The binder, a nanobody, covered one face of a helix, the loop after it and the adjoining strand of 6,7-dimethyl-8-ribityllumazine synthase from bacterial candidate phyla. This surface mixed acidic side chains with small hydrophobic patches. All structures and effects described here came from a prediction model and may not reflect real binding.

Target: MKNTQSDIGKSDKVSPNWKIGIVHSSFYKEDVLKMVESAQEFLVESGINPDNISVYAVAGCFEIPLIGSALADKGQANALMGLGIVVQGETQHAQEIAKQSARGMMNIQVKYKIPFANEVLHVDSLEDAQVRLDAKGREAAMAVLSSLLLLEDVGMK

Starting nanobody: QVQLQESGGGLEQAGDSLRLSCAASGLTLSDYGAGWFRQAPGKEREFVAYISDDGSKTYYTNSVKGRFTISRDNAKNTVYLQMNSLKPEDTAVYYCARAKGKRPEFNWDKYAYWGQGTQVTVSS

A model of the two together, with the target as the first chain:
Amino acid sequence: MKNTQSDIGKSDKVSPNWKIGIVHSSFYKEDVLKMVESAQEFLVESGINPDNISVYAVAGCFEIPLIGSALADKGQANALMGLGIVVQGETQHAQEIAKQSARGMMNIQVKYKIPFANEVLHVDSLEDAQVRLDAKGREAAMAVLSSLLLLEDVGMK
Amino acid sequence: QVQLQESGGGLEQAGDSLRLSCAASGLTLSDYGAGWFRQAPGKEREFVAYISDDGSKTYYTNSVKGRFTISRDNAKNTVYLQMNSLKPEDTAVYYCARAKGKRPEFNWDKYAYWGQGTQVTVSS
Repeated sequence: MKNTQSDIGKSDKVSPNWKIGIVHSSFYKEDVLKMVESAQEFLVESGINPDNISVYAVAGCFEIPLIGSALADKGQANALMGLGIVVQGETQHAQEIAKQSARGMMNIQVKYKIPFANEVLHVDSLEDAQVRLDAKGREAAMAVLSSLLLLEDVGMK
Repeated sequence: QVQLQESGGGLEQAGDSLRLSCAASGLTLSDYGAGWFRQAPGKEREFVAYISDDGSKTYYTNSVKGRFTISRDNAKNTVYLQMNSLKPEDTAVYYCARAKGKRPEFNWDKYAYWGQGTQVTVSS
């Protein structure tokens, strides 16, 4: 997910009516919610009507693709983001959780042709995640909006 | 008895101003975010405004930005909505609600305690 200057050079502004689903893990909930708030703030600053931003807490990162898929299948999201923290050494399957969550989000993105930004942070310590939460939340929101604009540009609307 | 009570609704002309109040009894507002929602006939309840527990952050639905101002007085356990430059499209029942915590919530189903609502009608 790169910051792109194409938001400034693209034809259309952000649509306030885009429905954005934020699906987040309940592990390290206080920290993950800081990412959620940062993403919400960026979306609203960018013109998304707050009423079109929906937040879903799930038990863990494996449930992010599950709920994302349900939202996409019902036509209730123009874009999604998955937010979470996985700390190496806190779970014996940290790498697998991160990898399979990412694959799930990738599959949904391609199947439904909607953005599904992935900010499930896989870190060596919680402190490493904590110093990046604000930036990563904004980056997830930026990636979603940039992809929506590009999808309109290629004719997907 | 836990209660939120809206007041201040009424019939107004387009361009007028109106101030809604939401007083809480039996529950504390000061540690929680609060919001105003509205529901027009035949429509779903929609978000109008949010204010954080300490008042430092506010959010508004796009159609009311620049016209409406949410505020709070925690000493009086009360939340307000100042509605300027009213339009016929603002006609609705207005509800106040307390969020479940301090974080911004924009969706009505994420709010706990609700008021009974107050009617605002704006004629052209």

Residues are numbered sequentially along each chain, not by an antibody scheme. At the start, the nanobody's framework met the target's loop around N49 and P50, CDR2 lay against the helix, and CDR3 reached both helix and strand. Every swap was made in the nanobody, on the best design so far, called the template.

## Design 1: positions 59 and 106

With Y59->N and F106->N, the predicted interaction with the target was greatly weakened. Y59, in CDR2, had rested on the target's V44, and F106, in CDR3, on its Q40, P50 and I53. The variant had no reliable pose. Replacing both rings with small amides probably removed needed hydrophobic surface, though the two effects could not be separated.

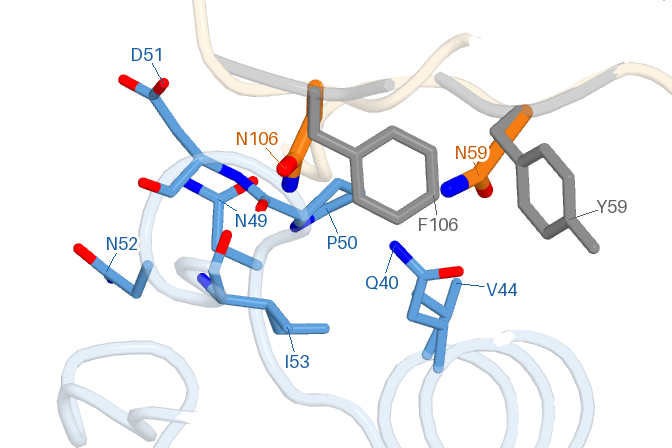
Y59->N and F106->N laid onto the template's pose near target Q40, V44, P50 and I53, with old side chains gray, new ones orange and target residues blue. The close-ups each come from a single predicted structure, whose polar contacts are dashed; the text goes by what most predictions agree on, which may be fewer bonds.

## Design 2: position 103

For R103->Q, the computed result was a gain in binding over the template. In CDR3, R103 had formed salt bridges with the target's E30 and E37, hydrogen-bonded to the E30 backbone and touched L33. Glutamine kept only the L33 contact and added a hydrogen bond to target Q40. The contacts did not fully explain the gain, but exposed salt bridges often contribute little once the cost of shedding water is paid. This design became the template.

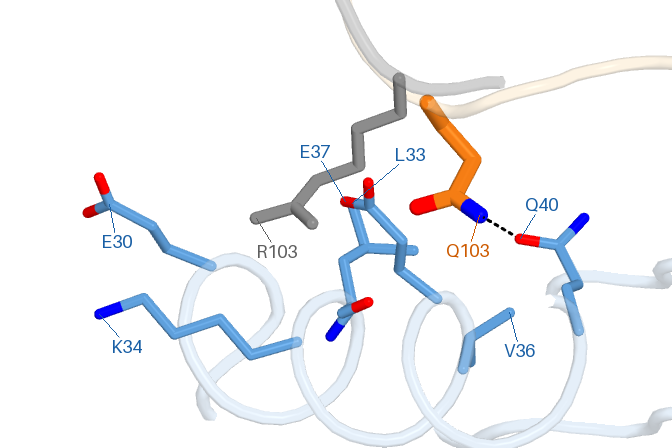
R103->Q beside target E30, L33, E37 and Q40.

## Design 3: positions 59, 104 and 110

The variant with Y59->W, P104->R and K110->R was predicted to engage the target far less strongly than the template did. Y59 had covered target V44. In CDR3, P104 had lain against target E37 with its backbone bonded to Q40, and K110 had hydrogen-bonded to the backbone of target V55. No dependable pose emerged. All three replacements were larger, so crowding was plausible, but none could be singled out.

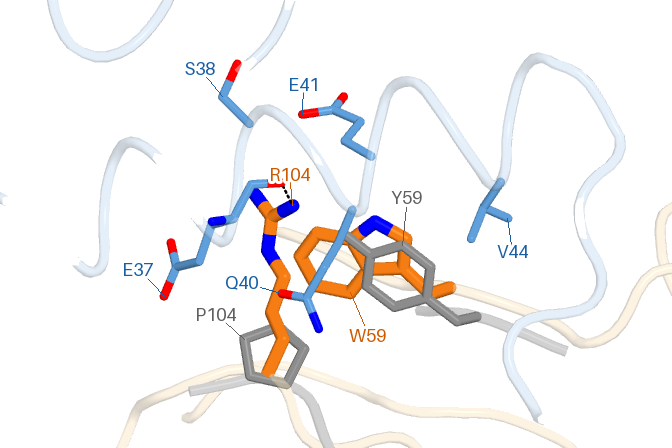
P104->R and Y59->W near target E37, Q40, E41 and V44.

## Design 4: position 59

In the model, the Y59->N variant seemed to bind far less strongly than the template. This swap alone left the complex without a trustworthy pose. Asparagine was presumably too short and polar to replace the ring over target V44. It might therefore have accounted for design 1 without any help from F106->N.

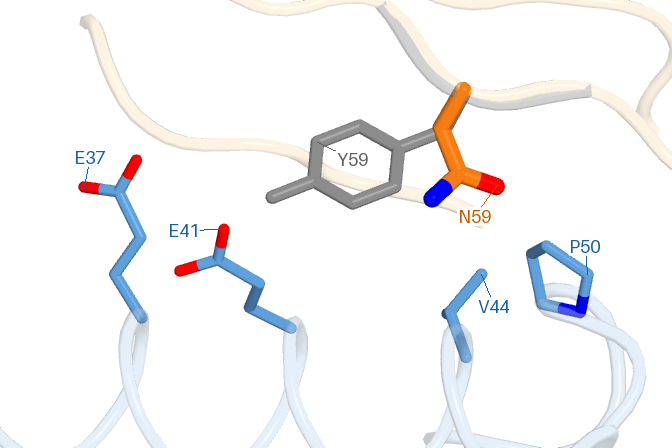
Y59->N laid onto the template's pose near target E41 and V44.

## Design 5: positions 104, 107 and 108

Together, P104->T, N107->Q and W108->A made predicted binding stronger. Proline has neither a backbone NH nor a polar side chain, whereas T104 hydrogen-bonded to target E37 through both backbone and side chain, also bonded to E41, and packed against both glutamates. N107 had bonded to target S54 and the D51 backbone; the longer Q107 reached Q40 and the I53 backbone instead.

Neither residue at 108 touched the target consistently, and the binder's F106 gained contact with target V44. The new bonds to the helix offered a plausible explanation, though no swap was isolated. All three CDR3 changes entered the template.

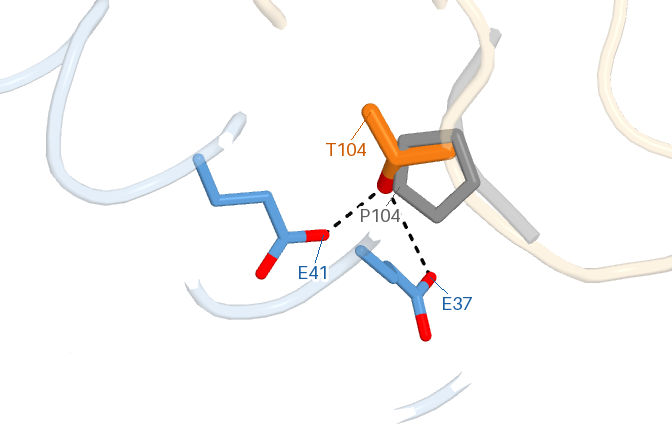
P104->T beside target E37 and E41, with the old binder laid onto the new pose.

## Design 6: positions 57 and 104

With K57->F and T104->S, the modelled interface was much worse than the template's. K57, in CDR2, had formed salt bridges with target E37 and E41, the same pair held by T104. The variant could not be placed with confidence. Phenylalanine removed the countercharge, while serine kept the hydroxyl but lacked threonine's methyl for packing. Either change could have mattered.

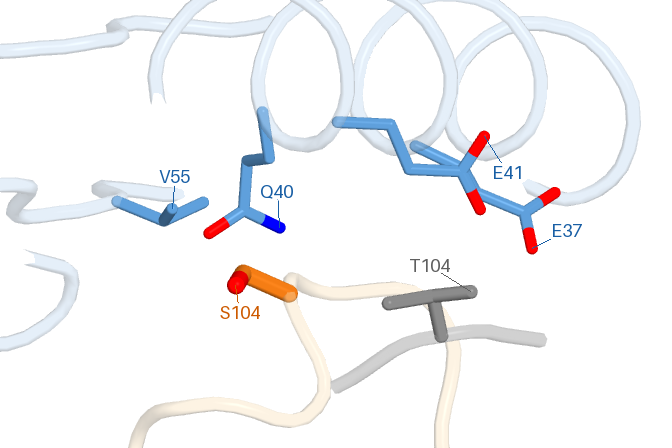
T104->S laid onto the template's pose near target E37, Q40 and E41.

## Design 7: positions 104 and 106

In the T104->I, F106->W variant, the computed interaction was sharply weakened. Isoleucine still lay against target E37 and E41, but the hydrogen bonds to them disappeared. Tryptophan kept the old ring's contacts with target Q40, V44 and P50 and added I53. The binder's Q107 shifted its bond from the target's I53 backbone to that of V55, and Y59 gained one to E41. Covering carboxylates with a nonpolar side chain was a likely cost, although the larger ring may also have displaced the loop.

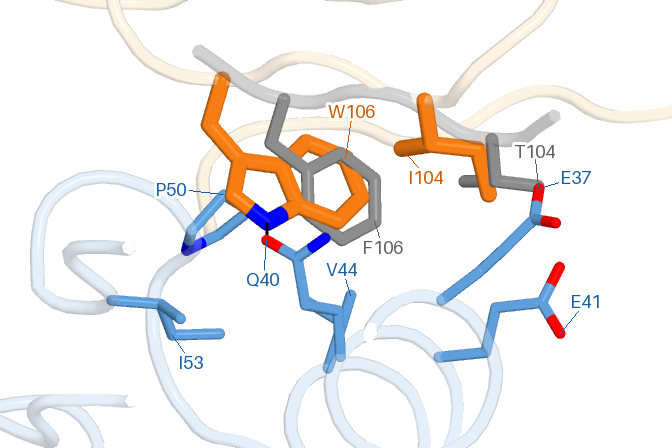
T104->I and F106->W against target E37, Q40, E41, V44, P50 and I53.

## Design 8: positions 103 and 105

For Q103->F with E105->M, the prediction was a gain in binding over the template. Q103 had by then been resting on target L33 and E37, and phenylalanine extended that contact to K34. Its CDR3 neighbour E105 had only grazed target Q40, whereas methionine settled on V36.

Elsewhere, the binder's K57 gained packing on target E41 and its K110 on V55. Framework T61 gained a hydrogen bond to target D51, while N62 lost one to the G47 backbone. Covering nonpolar helix surface and removing a negative charge near an acidic face could both have helped. Both swaps were carried forward.

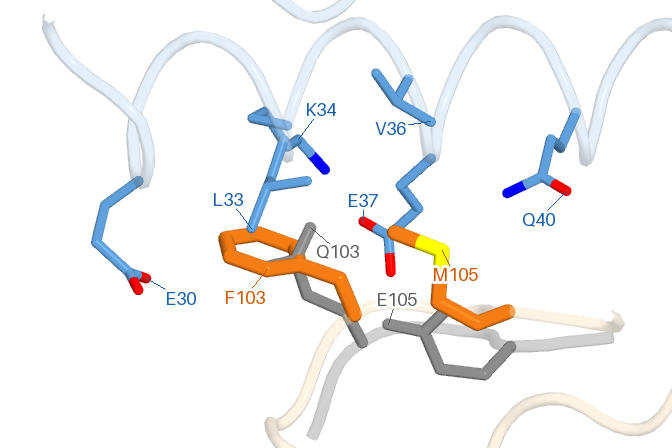
Q103->F and E105->M beside target L33, K34, V36, E37 and Q40.

## Design 9: position 106

The F106->M variant was expected to engage the target less strongly than the template did. Phenylalanine had spanned target Q40, V44, P50 and I53, but methionine reached only V44 and P50. The binder's M105 also lost its contact with target V36. A flexible hydrophobic chain apparently filled this site less well than the flat ring.

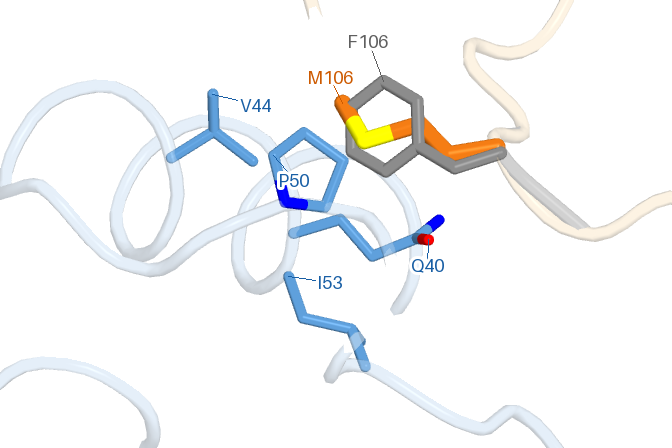
F106->M among target Q40, V44, P50 and I53.

## Design 10: position 59

The Y59->R variant appeared, in the prediction, to bind much less strongly than the template. Tyrosine had been packing on target E41, V44 and E45 and hydrogen-bonding to E45. Arginine formed salt bridges with both glutamates but gave up the packing. The binder also lost N62's backbone bond to target N49 and M105's contact with V36. Matching the charge seemed a poor substitute for the ring.

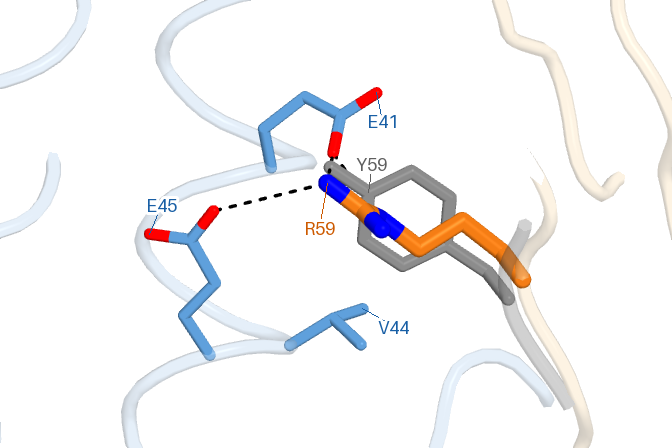
Y59->R beside target E41, V44 and E45.

## Design 11: position 59

Y59->F made essentially no difference to predicted binding. Phenylalanine stayed on target E41 and V44 and lost the contacts with E45, including the hydrogen bond. Alongside the asparagine and arginine results, this suggested that the ring mattered and the hydroxyl was dispensable. The template kept tyrosine.

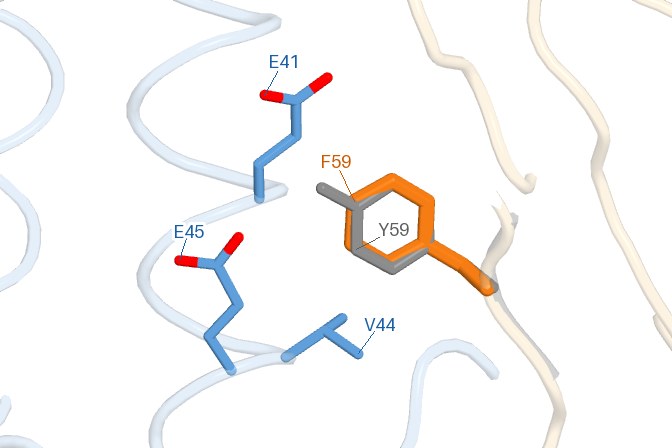
Y59->F beside target E41, V44 and E45.

## Design 12: positions 59, 103 and 105

With Y59->H, F103->D and M105->F, the computed interface was far poorer than the template's. H59 touched only target E41, leaving V44 and E45. D103 kept target L33 but lost K34 and E37, and F105 lay on E37 instead of V36. Hydrogen bonds from the binder's T61, N62 and T104 to target D51, N49 and E41, respectively, also went. Reduced hydrophobic coverage and a new carboxylate near the acidic helix may both have contributed.

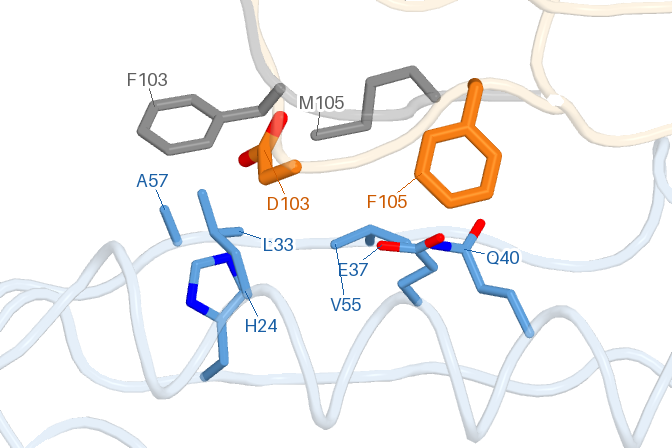
F103->D and M105->F near target L33, E37 and Q40, with the old binder laid onto the new pose.

## Design 13: position 107

In the Q107->W variant, the modelled interaction was severely weakened. Glutamine had linked the target's helix and strand, bonding to Q40 and the I53 backbone while leaning on V55. Tryptophan gave no credible pose. It was probably too bulky here and could not reproduce the amide's hydrogen bonds.

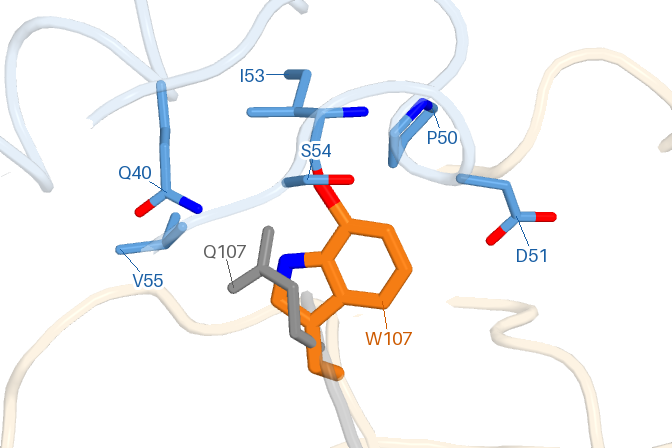
Q107->W near target Q40, I53 and V55.

## Design 14: positions 59, 103 and 106

For Y59->N, F103->Y and F106->H, the predicted result was a large loss of binding relative to the template. The original rings had covered the target from L33 along the helix to P50 and I53, and their replacements were all more polar. The pose was too uncertain to read contacts from. Because Y59->N had been so damaging alone, this design said little about the other two swaps.

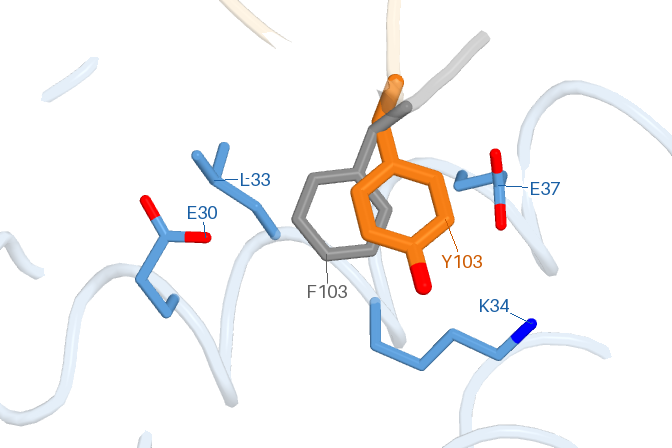
F103->Y laid onto the template's pose near target L33, K34 and E37.

## Design 15: positions 59, 103 and 105

The variant with Y59->L, F103->Y and M105->I was predicted to engage the target much less strongly than the template did. Y103 preserved the contacts with target L33, K34 and E37. L59, however, left target V44 and E45 and only brushed E41, while I105 left V36 and just skimmed Q40.

The binder's T61 lost its bond to target D51 and its K110 stopped packing on V55. N62 traded its backbone bond to target N49 for a bond to the G47 backbone. The lost packing at 59 and 105 was the likelier cause, suggesting that shape mattered as well as hydrophobicity.

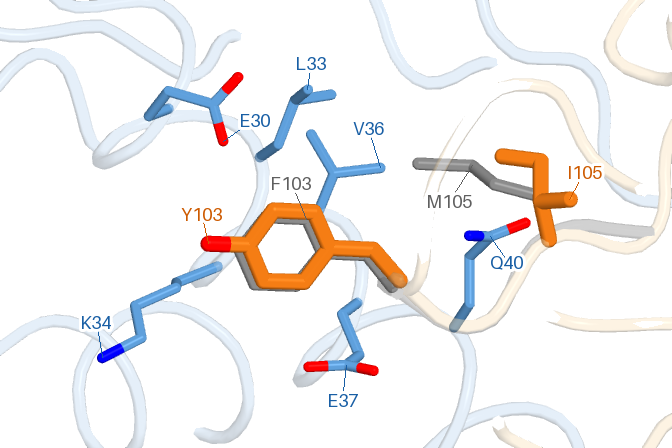
F103->Y and M105->I near target L33, K34, V36, E37 and Q40.

## The overall best design

Design 8 was the best, with a confidently modelled interface and far better predicted binding than the start. It carried R103->F, P104->T, E105->M, N107->Q and W108->A, all in CDR3.

Final nanobody: QVQLQESGGGLEQAGDSLRLSCAASGLTLSDYGAGWFRQAPGKEREFVAYISDDGSKTYYTNSVKGRFTISRDNAKNTVYLQMNSLKPEDTAVYYCARAKGKFTMFQADKYAYWGQGTQVTVSS

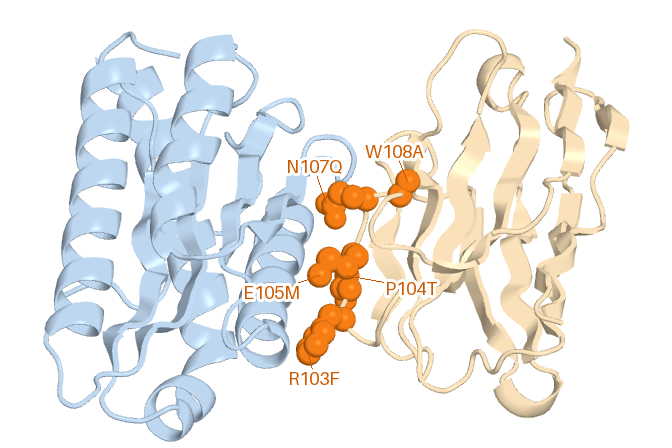
The whole final complex, with the target pale blue, the binder pale orange and side chains that differ from the start as orange spheres.

## What the target wanted

The predictions favored two aromatic rings around target V44: tyrosine or phenylalanine at binder position 59, and phenylalanine at 106, which also covered Q40, P50 and I53. They also favored nonpolar side chains at 103 and 105, with phenylalanine over target L33 and K34 and methionine on V36, although these two arrived together.

At the polar sites, the best design paired K57 and the small hydrogen-bond donor T104 with target E37 and E41, and used the Q107 amide to join Q40 to the I53 backbone. The support for these choices came mostly from combined swaps. K110 held the target's V55 backbone, and framework F47, T61 and N62 held the loop from N49 to D51, none of them tested alone.

The clearest things to avoid were asparagine or arginine at 59, methionine in place of the ring at 106, and a bulky tryptophan at 107. Despite the acidic surface, the predictions did not reward salt bridges for their own sake: arginine formed them at both 59 and 103, and neutral side chains did better in each place.